The target is Universal stress protein from Saccharospirillum salsuginis.

Target sequence: MGLMYTKILVPLDLNEGSFADKAVVAARDLAQQFNAELFLLTVVPGFEMPLVATYFPEQAHQAMMTDAREAVEAEAETVLKGSGVTYHCLVKEGKPVEAIQTEARRLGVDLVVMASHKRRRLERVALGAVTNKVVAQSDVPVLVIKP

Starting minibinder: SNDEKYRVVVKIHAKGKSIDELIDEARDFIAALKRAGDEDVLRAELSVDGDTATVTIYFRPGSGEAADYYRYLLMFTFKGYEIVSAEVIEEDDD

In silico complex, binder last:
């Protein structure tokens, strides 16, 4: 029996609404098919960013981290409740491409599932900057969910 | 790719709160951004139309990851108001 996927990372941009949902739904369906674990990840701007370091006091950054955790947990509840899928919610601070790659390696994931961004003035559908870089730099397959 | 040019455009409606307070907070954000000296940021603008303030941040080519993060920071900062829209826009060549 060949293994396809056992651990799936799902980076989420919780401010994108329905795009986040589609990536989680696709990952859920794959995890059910392959009996895989899901790792839902959101990345919050970290103190290495100049504005965060100089403008956001520690309490405001803590509130940002808390809000992100509540949001990813709410998304997981909405999509994964009753699915039978084992899942974990992760919140990291830092740069999204670096955090995604670091967590993918740390967890030993064998698939990344993420949404595309529909942001181009001239084009109908395009990958966002984070998605483009993850696709280019990933050591494992990346499934991009388009709108 | 390192050639793409981006801007972030966030439109914020005061929604029964003070437009003057919203303007002050937007100016404070932009002033803090300038002081931070982020190498990815070219400039930022504030425009006001009625009870709606629009904050626009322009980024150096190839800074799409920074654009995504500043969209997040603007939405978080102004979550006490109504966020009408928050977009990362890739600019066309001219």
């Amino acid at each position: 029996m060949g293994l396809m996927y056992t651990k799936i990372l799902v980076p989420l941009d919780l401010n994108e609404g329905s795009f986040a949902d589609k990536a989680v739904v696709a990952a859920r369906d794959l995890a059910q098919q392959f009996n895989a674990e899901l790792f839902l990840l959101t990345v919050v701007p970290g103190f290495e960013m100049p504005l965060v370091a100089t403008y956001f006091p520690e309490q405001a950054h803590q509130a940002m981290m808390t809000d992100a955790r509540e949001a990813v947990e709410a998304e997981a509840e909405t999509v994964l409740k009753g699915s039978g899928v084992t899942y974990h919610c992760l919140v990291k601070e830092g740069k999204p491409v670096e955090a995604i790659q670091t967590e993918a390696r740390r967890l030993g994931v064998d698939l990344v599932v993420m949404a595309s961004h529909k942001r181009r003035r001239l084009e109908r559908v395009a990958l966002g900057a984070v998605t483009n870089k993850v696709v280019a730099q990933s050591d494992v397959p990346v499934l991009v969910i388009k709108p | 790719s390192n050639d793409e040019k981006y801007r972030v455009v966030v439109k914020i409606h005061a929604k029964g709160k003070s437009i003057d307070e919203l303007i002050d907070e937007a100016r404070d954000f932009i002033a803090a951004l300038k002081r931070a000296g982020d190498e990815d940021v070219l400039r930022a603008e504030l425009s006001v139309d009625g009870d709606t303030a629009t904050v626009t941040i322009y980024f150096r080519p190839g800074s799409g990851e920074a654009a995504d993060y500043y969209r997040y920071l603007l939405m978080f900062t102004f979550k006490g108001y109504e966020i009408v829209s928050a977009e990362v826009i890739e600019e066309d060549d001219d």

All structures and binding effects here are computed predictions, not measurements.

## Mutant 1

In the binder's second helix, Glu65 contacts target Pro96 and Val97, Arg71 forms salt bridges with target Asp13 and Glu16, and Phe76 packs against target Phe56, Ala63 and Met64. In which direction do E65F, R71Y and F76M push binding?

Result: Downward, by prediction, with no reliable bound pose. Losing charges or a ring could matter, but the edits cannot be separated.

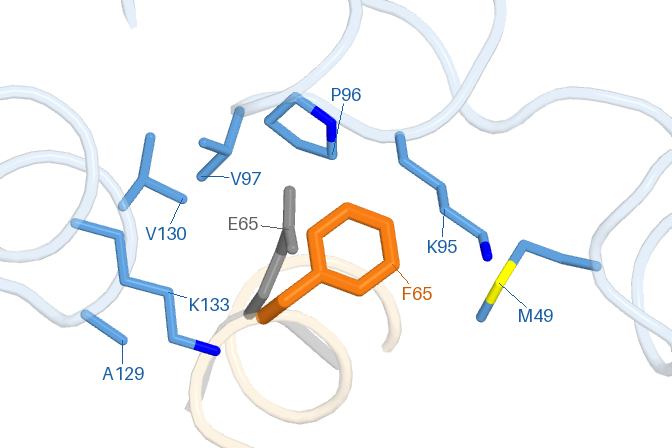
E65F near target Pro96, Val97 and Lys133, with the old side chain gray, the new one orange and target residues blue. Here and below, any dashes link polar atoms that lie close in one sampled model; the text counts only contacts that most of the models share.

## Mutant 2

On that helix, binder Tyr69 lies against target Pro45, Met49 and Gly94 through Pro96; Tyr70 meets target Met49 and Leu51, and Tyr72 target Val44, Pro45 and Met64. What's the verdict on Y69I, Y70W and Y72L?

Result: Unfavourable, with much weaker predicted binding and no dependable pose. Reshaping these aromatics together probably spoils their fit to a largely nonpolar surface.

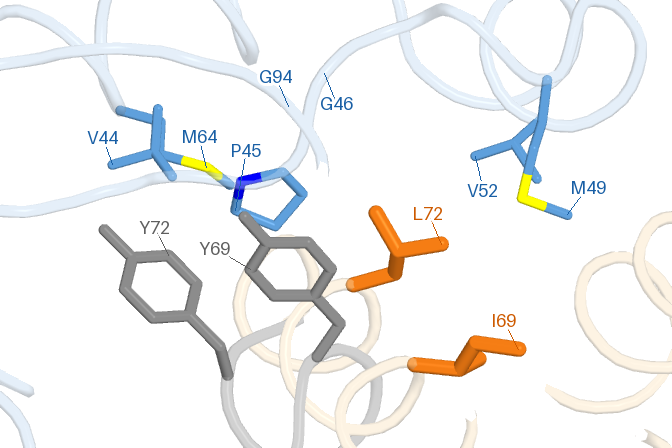
Y69I and Y72L beside target Val44, Pro45, Met49 and Met64.

## Mutant 3

Binder Tyr6, on the first strand, grazes target Ala129; Ala32, on the first helix, touches target Tyr55; Tyr69 hydrogen-bonds to the target's Gly94 backbone. Do Y6T, A32M and Y69D improve, impair or maintain binding?

Result: They likely impair it severely. No convincing complex emerges. Charge replacing a well-packed ring is a plausible cause, though not isolated here.

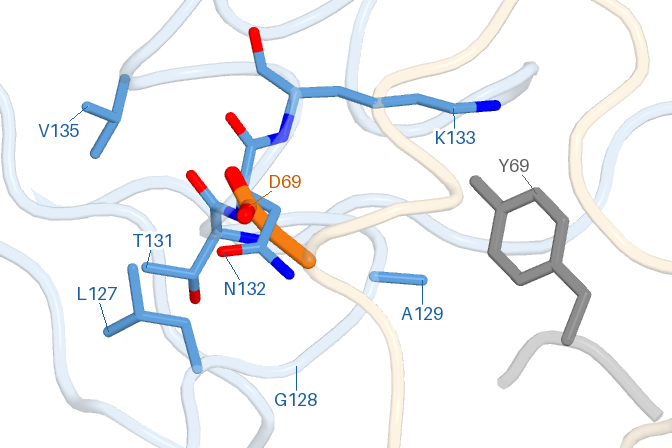
Y69D, laid onto the parent's pose, with target Leu127, Ala129 and Lys133.

## Mutant 4

Binder Ala32 and Ala36 rest on target Tyr55 and Pro50/Leu51 respectively, while Met75, on the second helix, contacts target Asn15. Can A32G, A36S and M75Q be regarded as beneficial?

Result: Yes, they are predicted to help, and this becomes the parent. Gly32 and Gln75 touch the target only lightly, and Ser36 meets target Pro50 and Thr54. Binder Leu33 gains target Leu51, while binder Asp28 and Tyr69 hydrogen-bond to target Tyr55 and the Val44 backbone respectively. The helices may settle better, though no single edit can be credited.

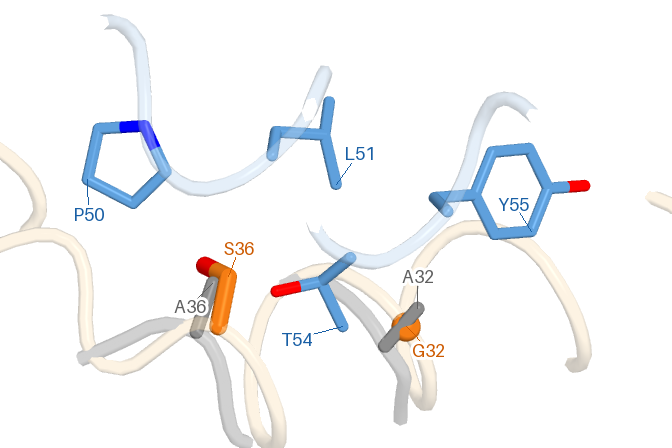
A36S and A32G facing target Pro50, Leu51, Thr54 and Tyr55.

## Mutant 5

In this parent, binder Glu25, on the first helix, skims target Tyr55, and Arg71 now merely brushes target Asn15. If only improved binders merit the budget, does E25D with R71L qualify?

Result: It qualifies; predicted binding rises sharply, making this the parent. Asp25 stays peripheral, but Leu71 packs against target Asn15. Binder Asp68 adds a backbone hydrogen bond to that residue, and binder Phe76 reaches target Ala60. Compact leucine may seat better than flexible arginine, although Asp25 could contribute.

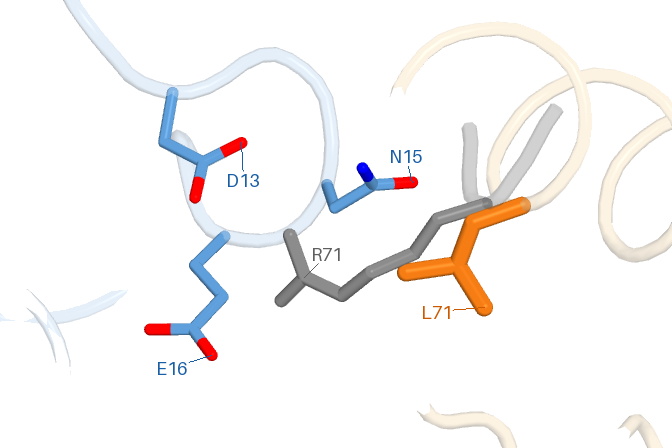
R71L beside target Asp13, Asn15 and Glu16.

## Mutant 6

Binder Tyr69 now packs against target Leu14, Val44, Pro45, Met49 and Pro96, hydrogen-bonding to the target backbone at Val44 and Gly94. Does Y69E damage the interface?

Result: Yes, binding likely suffers badly. Glu69 forms a salt bridge with target Lys95, but loses both hydrogen bonds and some packing, and approaches the target's like-charged Glu48. An ion pair apparently cannot replace the ring in this nonpolar pocket.

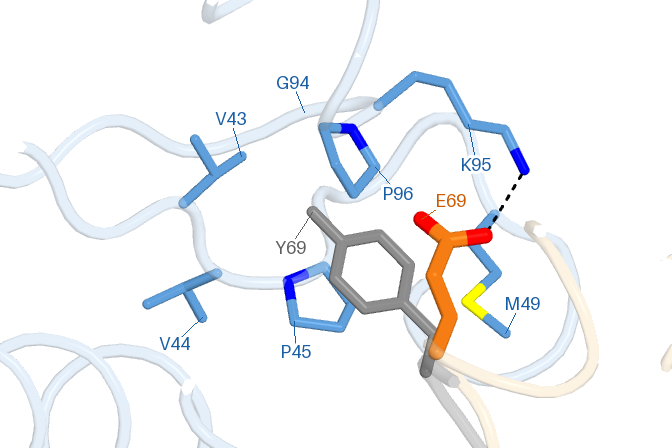
Y69E among target Val44, Pro45, Met49, Lys95 and Pro96.

## Mutant 7

Binder Thr77, late in the second helix, makes glancing contact with target Tyr55 and Phe56. Which way does T77N move binding?

Result: Upward in the prediction, and the edit joins the parent. Asn77 packs against target Phe56, as binder Phe29 now does, while binder Ser36 trades target Thr54 for Leu51. The longer, flat-ended side chain probably reaches the ring better than threonine.

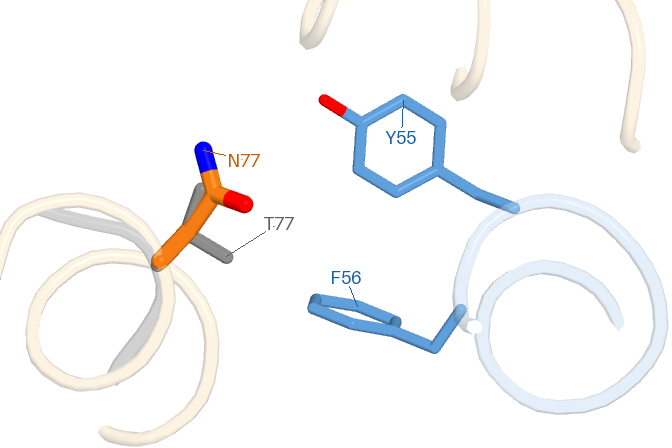
T77N next to target Tyr55 and Phe56.

## Mutant 8

Binder Ser36 touches target Pro50 and Leu51, Leu71 rests on target Asn15, and Glu45, on the second strand, has no lasting contact. How should S36A, E45D and L71A be judged?

Result: Unfavourably, with weaker computed binding. Ala36 keeps its partners and Asp45 stays uninvolved, but Ala71 scarcely reaches target Asn15, and binder Tyr69 loses its hydrogen bond to target Val44. Shortening Leu71 is the likeliest cause, though unproven.

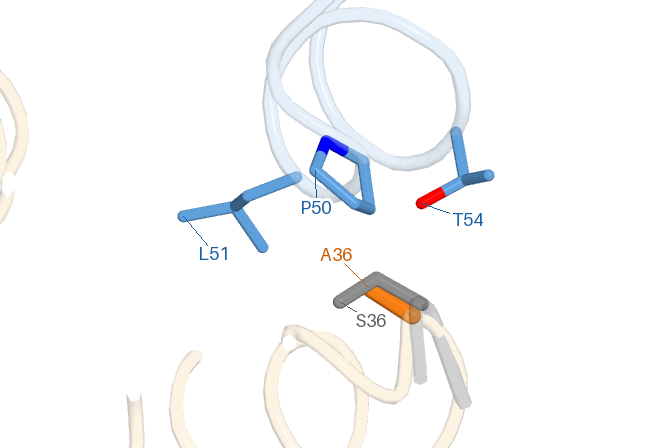
S36A against target Pro50, Leu51 and Thr54.

## Mutant 9

Binder Tyr70 covers target Met49 and Leu51, while Leu73, a helical turn away, nestles among target Pro45, Met49, Val52, Phe56 and Met64. Would Y70F with L73A improve, impair or maintain binding?

Result: It likely impairs binding greatly, leaving no trustworthy pose. Alanine probably leaves a central hydrophobic cavity, although the lost tyrosine hydroxyl could also matter.

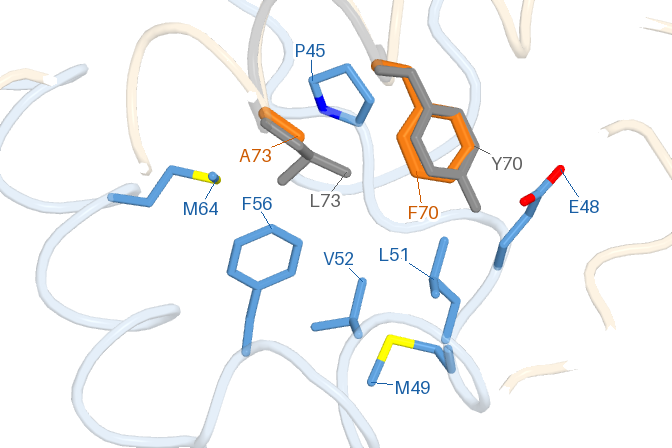
L73A and Y70F near target Met49, Leu51, Val52 and Phe56.

## Mutant 10

Binder Tyr70 still lies on target Met49 and Leu51, and Phe76 on target Phe56, Ala60, Ala63 and Met64. Binder Glu87, on the fourth strand, pairs with target Arg120. Are Y70V, F76V and E87D beneficial?

Result: No, they are predicted to be highly detrimental, and the placement becomes uncertain. Valine is small and suits helices poorly, so both packing and helix stability may suffer.

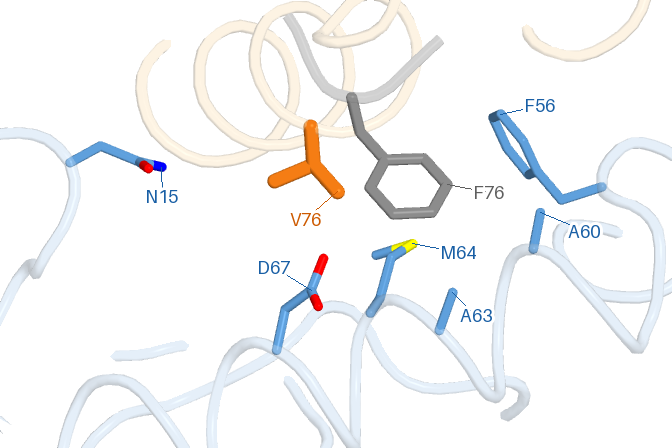
F76V facing target Phe56, Ala60, Ala63 and Met64.

## Mutant 11

Binder Tyr69 combines ring packing with hydrogen bonds to the target backbone at Val44 and Gly94. Does Y69F earn a place among improved binders?

Result: It doesn't; predicted binding is about flat, and the parent stays. Phe69 loses both bonds but keeps the packing and adds target Val43. The ring therefore seems to matter more than its hydroxyl.

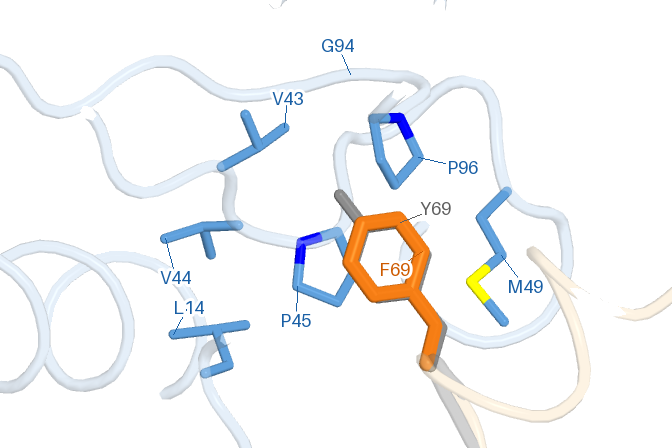
Y69F among target Leu14, Val43, Val44, Pro45, Met49 and Pro96.

## Mutant 12

Binder Asp28, on the first helix, now only grazes target Tyr55; the binder's loop residue Asp38 touches target Pro50, and Asn77 meets target Phe56. Do D28S, D38F and N77A harm the interface?

Result: Yes, binding likely suffers heavily. Ser28 and Ala77 keep similar contacts, but Phe38 finds no steady partner. Binder Tyr72 loses a backbone hydrogen bond to target Asn15, and binder Leu73 loses target Met49. These changes do not single out a culprit.

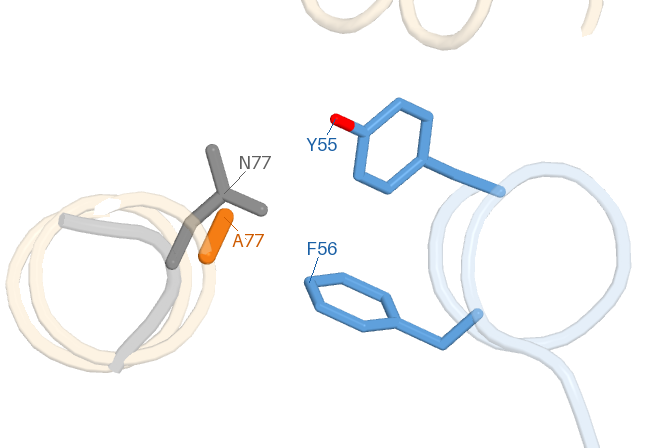
N77A beside target Tyr55 and Phe56.

## Mutant 13

Binder Leu33, on the first helix, packs against target Leu51, and Asp38 against target Pro50. Where do L33K and D38R take binding?

Result: Steeply downward, by prediction, with no credible complex. Long, positively charged side chains probably suit this nonpolar ridge poorly.

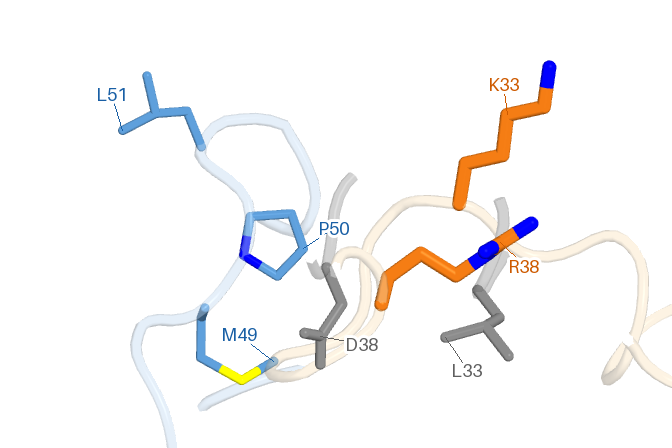
D38R and L33K near target Met49, Pro50 and Leu51.

## Mutant 14

Binder Ser36 sits on target Pro50 and Leu51, Asp68 shares a backbone hydrogen bond with target Asn15, and Ile89, on the fourth strand, leans on target Arg120. What's the verdict on S36F, D68E and I89K?

Result: Unfavourable, with weaker modelled binding. Glu68 gains a further hydrogen bond to target Asn15 and a salt bridge with target Arg119, but nears the target's negative Asp13. Lys89 disengages, Phe36 shifts to target Thr54 and Tyr55, and binder Asp38 loses target Pro50. Crowding or repulsion may outweigh the new bonds.

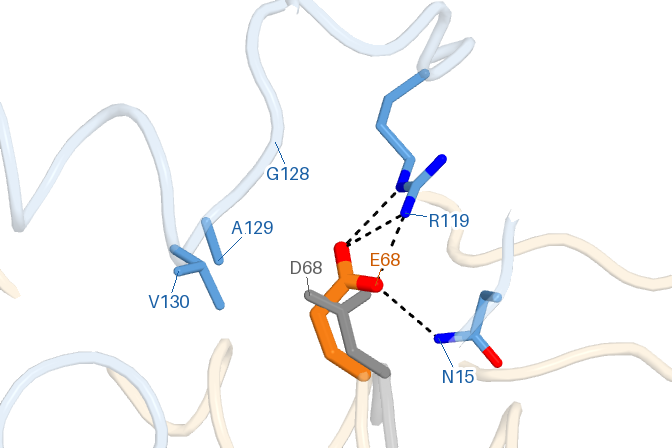
D68E near target Asn15 and Arg119.

## Mutant 15

Binder Tyr69 and Phe76 fill the target's patches around Pro45 and Phe56 respectively, and Glu87 pairs with target Arg120. Do Y69L, F76L and E87V improve, impair or maintain binding?

Result: They likely impair it substantially. Leu69 keeps only target Pro45, Met49 and Pro96, Leu76 keeps only target Met64, and Val87 cannot form the salt bridge. Hydrophobicity alone seems insufficient without the rings' breadth, though the edits' shares are unknown.

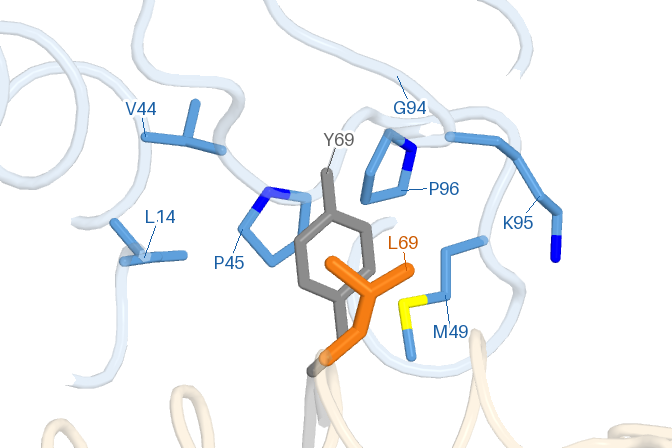
Y69L among target Leu14, Val44, Pro45, Met49 and Pro96.

## Mutant 16

Binder Ile89 packs against target Arg120. Can I89K alone be considered beneficial?

Result: No, it is predicted to be about inconsequential, and is not kept. Lys89 makes no steady contact, so this packing appears dispensable. The setback in mutant 14 therefore probably stems from S36F, D68E or both.

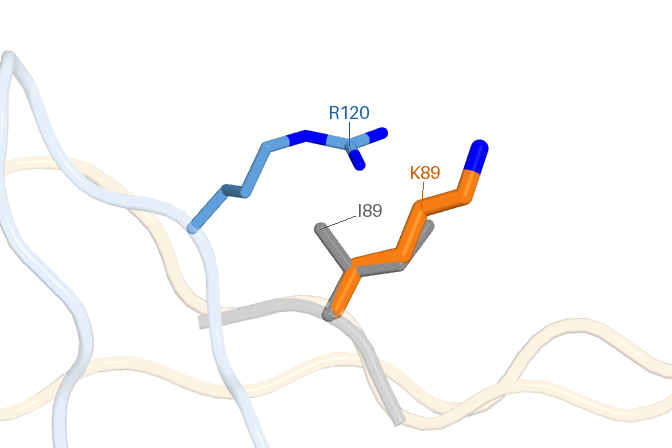
I89K beside target Arg120.

## Mutant 17

Binder Tyr70 contacts target Met49 and Leu51, and Glu90, on the fourth strand, forms a salt bridge with target Arg121. Does Y70I with E90Y qualify as an improvement?

Result: It doesn't; computed binding is roughly level, so the parent stands. Ile70 retains target Met49, binder Leu73 picks up target Leu51, and Tyr90 packs against target Arg119. Rearranged packing may offset the lost contacts.

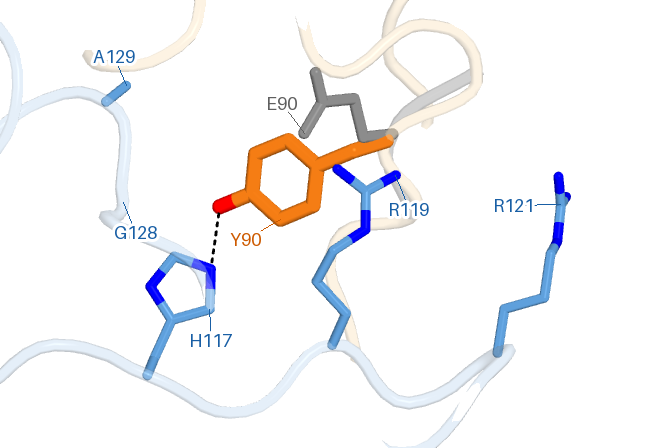
E90Y near target Arg119 and Arg121.

## What the predictions favor

The best design is mutant 7, carrying E25D, A32G, A36S, R71L, M75Q and T77N. Its modelled interface is confident, and its predicted binding far exceeds the starting design's.

Final sequence: SNDEKYRVVVKIHAKGKSIDELIDDARDFIAGLKRSGDEDVLRAELSVDGDTATVTIYFRPGSGEAADYYLYLLQFNFKGYEIVSAEVIEEDDD

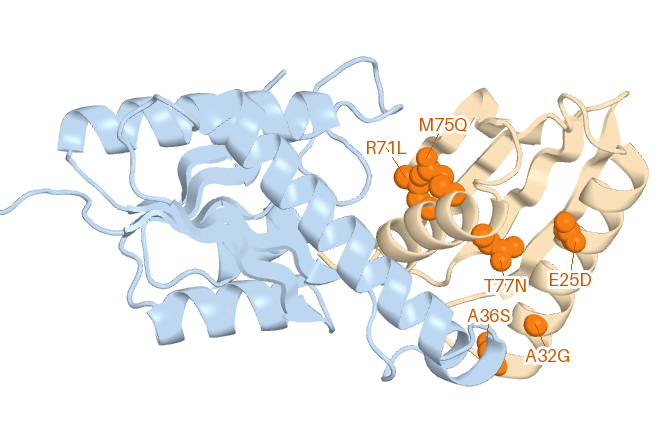
The final complex, with the target pale blue, the binder pale orange and side chains differing from the start as orange spheres.

The predictions favor a hydrophobic face on the binder's second helix. The clearest requirement is an aromatic ring at binder position 69, tyrosine or phenylalanine, against target Val44, Pro45 and Pro96. Binder Tyr72, Leu73 and Phe76 extend that face toward target Phe56 and Met64 and appear worth preserving, although they were changed only in combinations.

Around this core, the models favor binder Asn77 against target Phe56 and, less certainly, binder Leu71 against target Asn15. Binder Leu33 and small residues at 32 and 36 seem to suit the target's Pro50 to Tyr55 stretch. Binder position 89 tolerates lysine, and 70 and 90 accept isoleucine and tyrosine together.

The predictions discourage charge at binder position 69, smaller side chains in the core and, more tentatively, bulk at 36 or positive charge at 33 and 38. New salt bridges do not appear to repay lost nonpolar packing.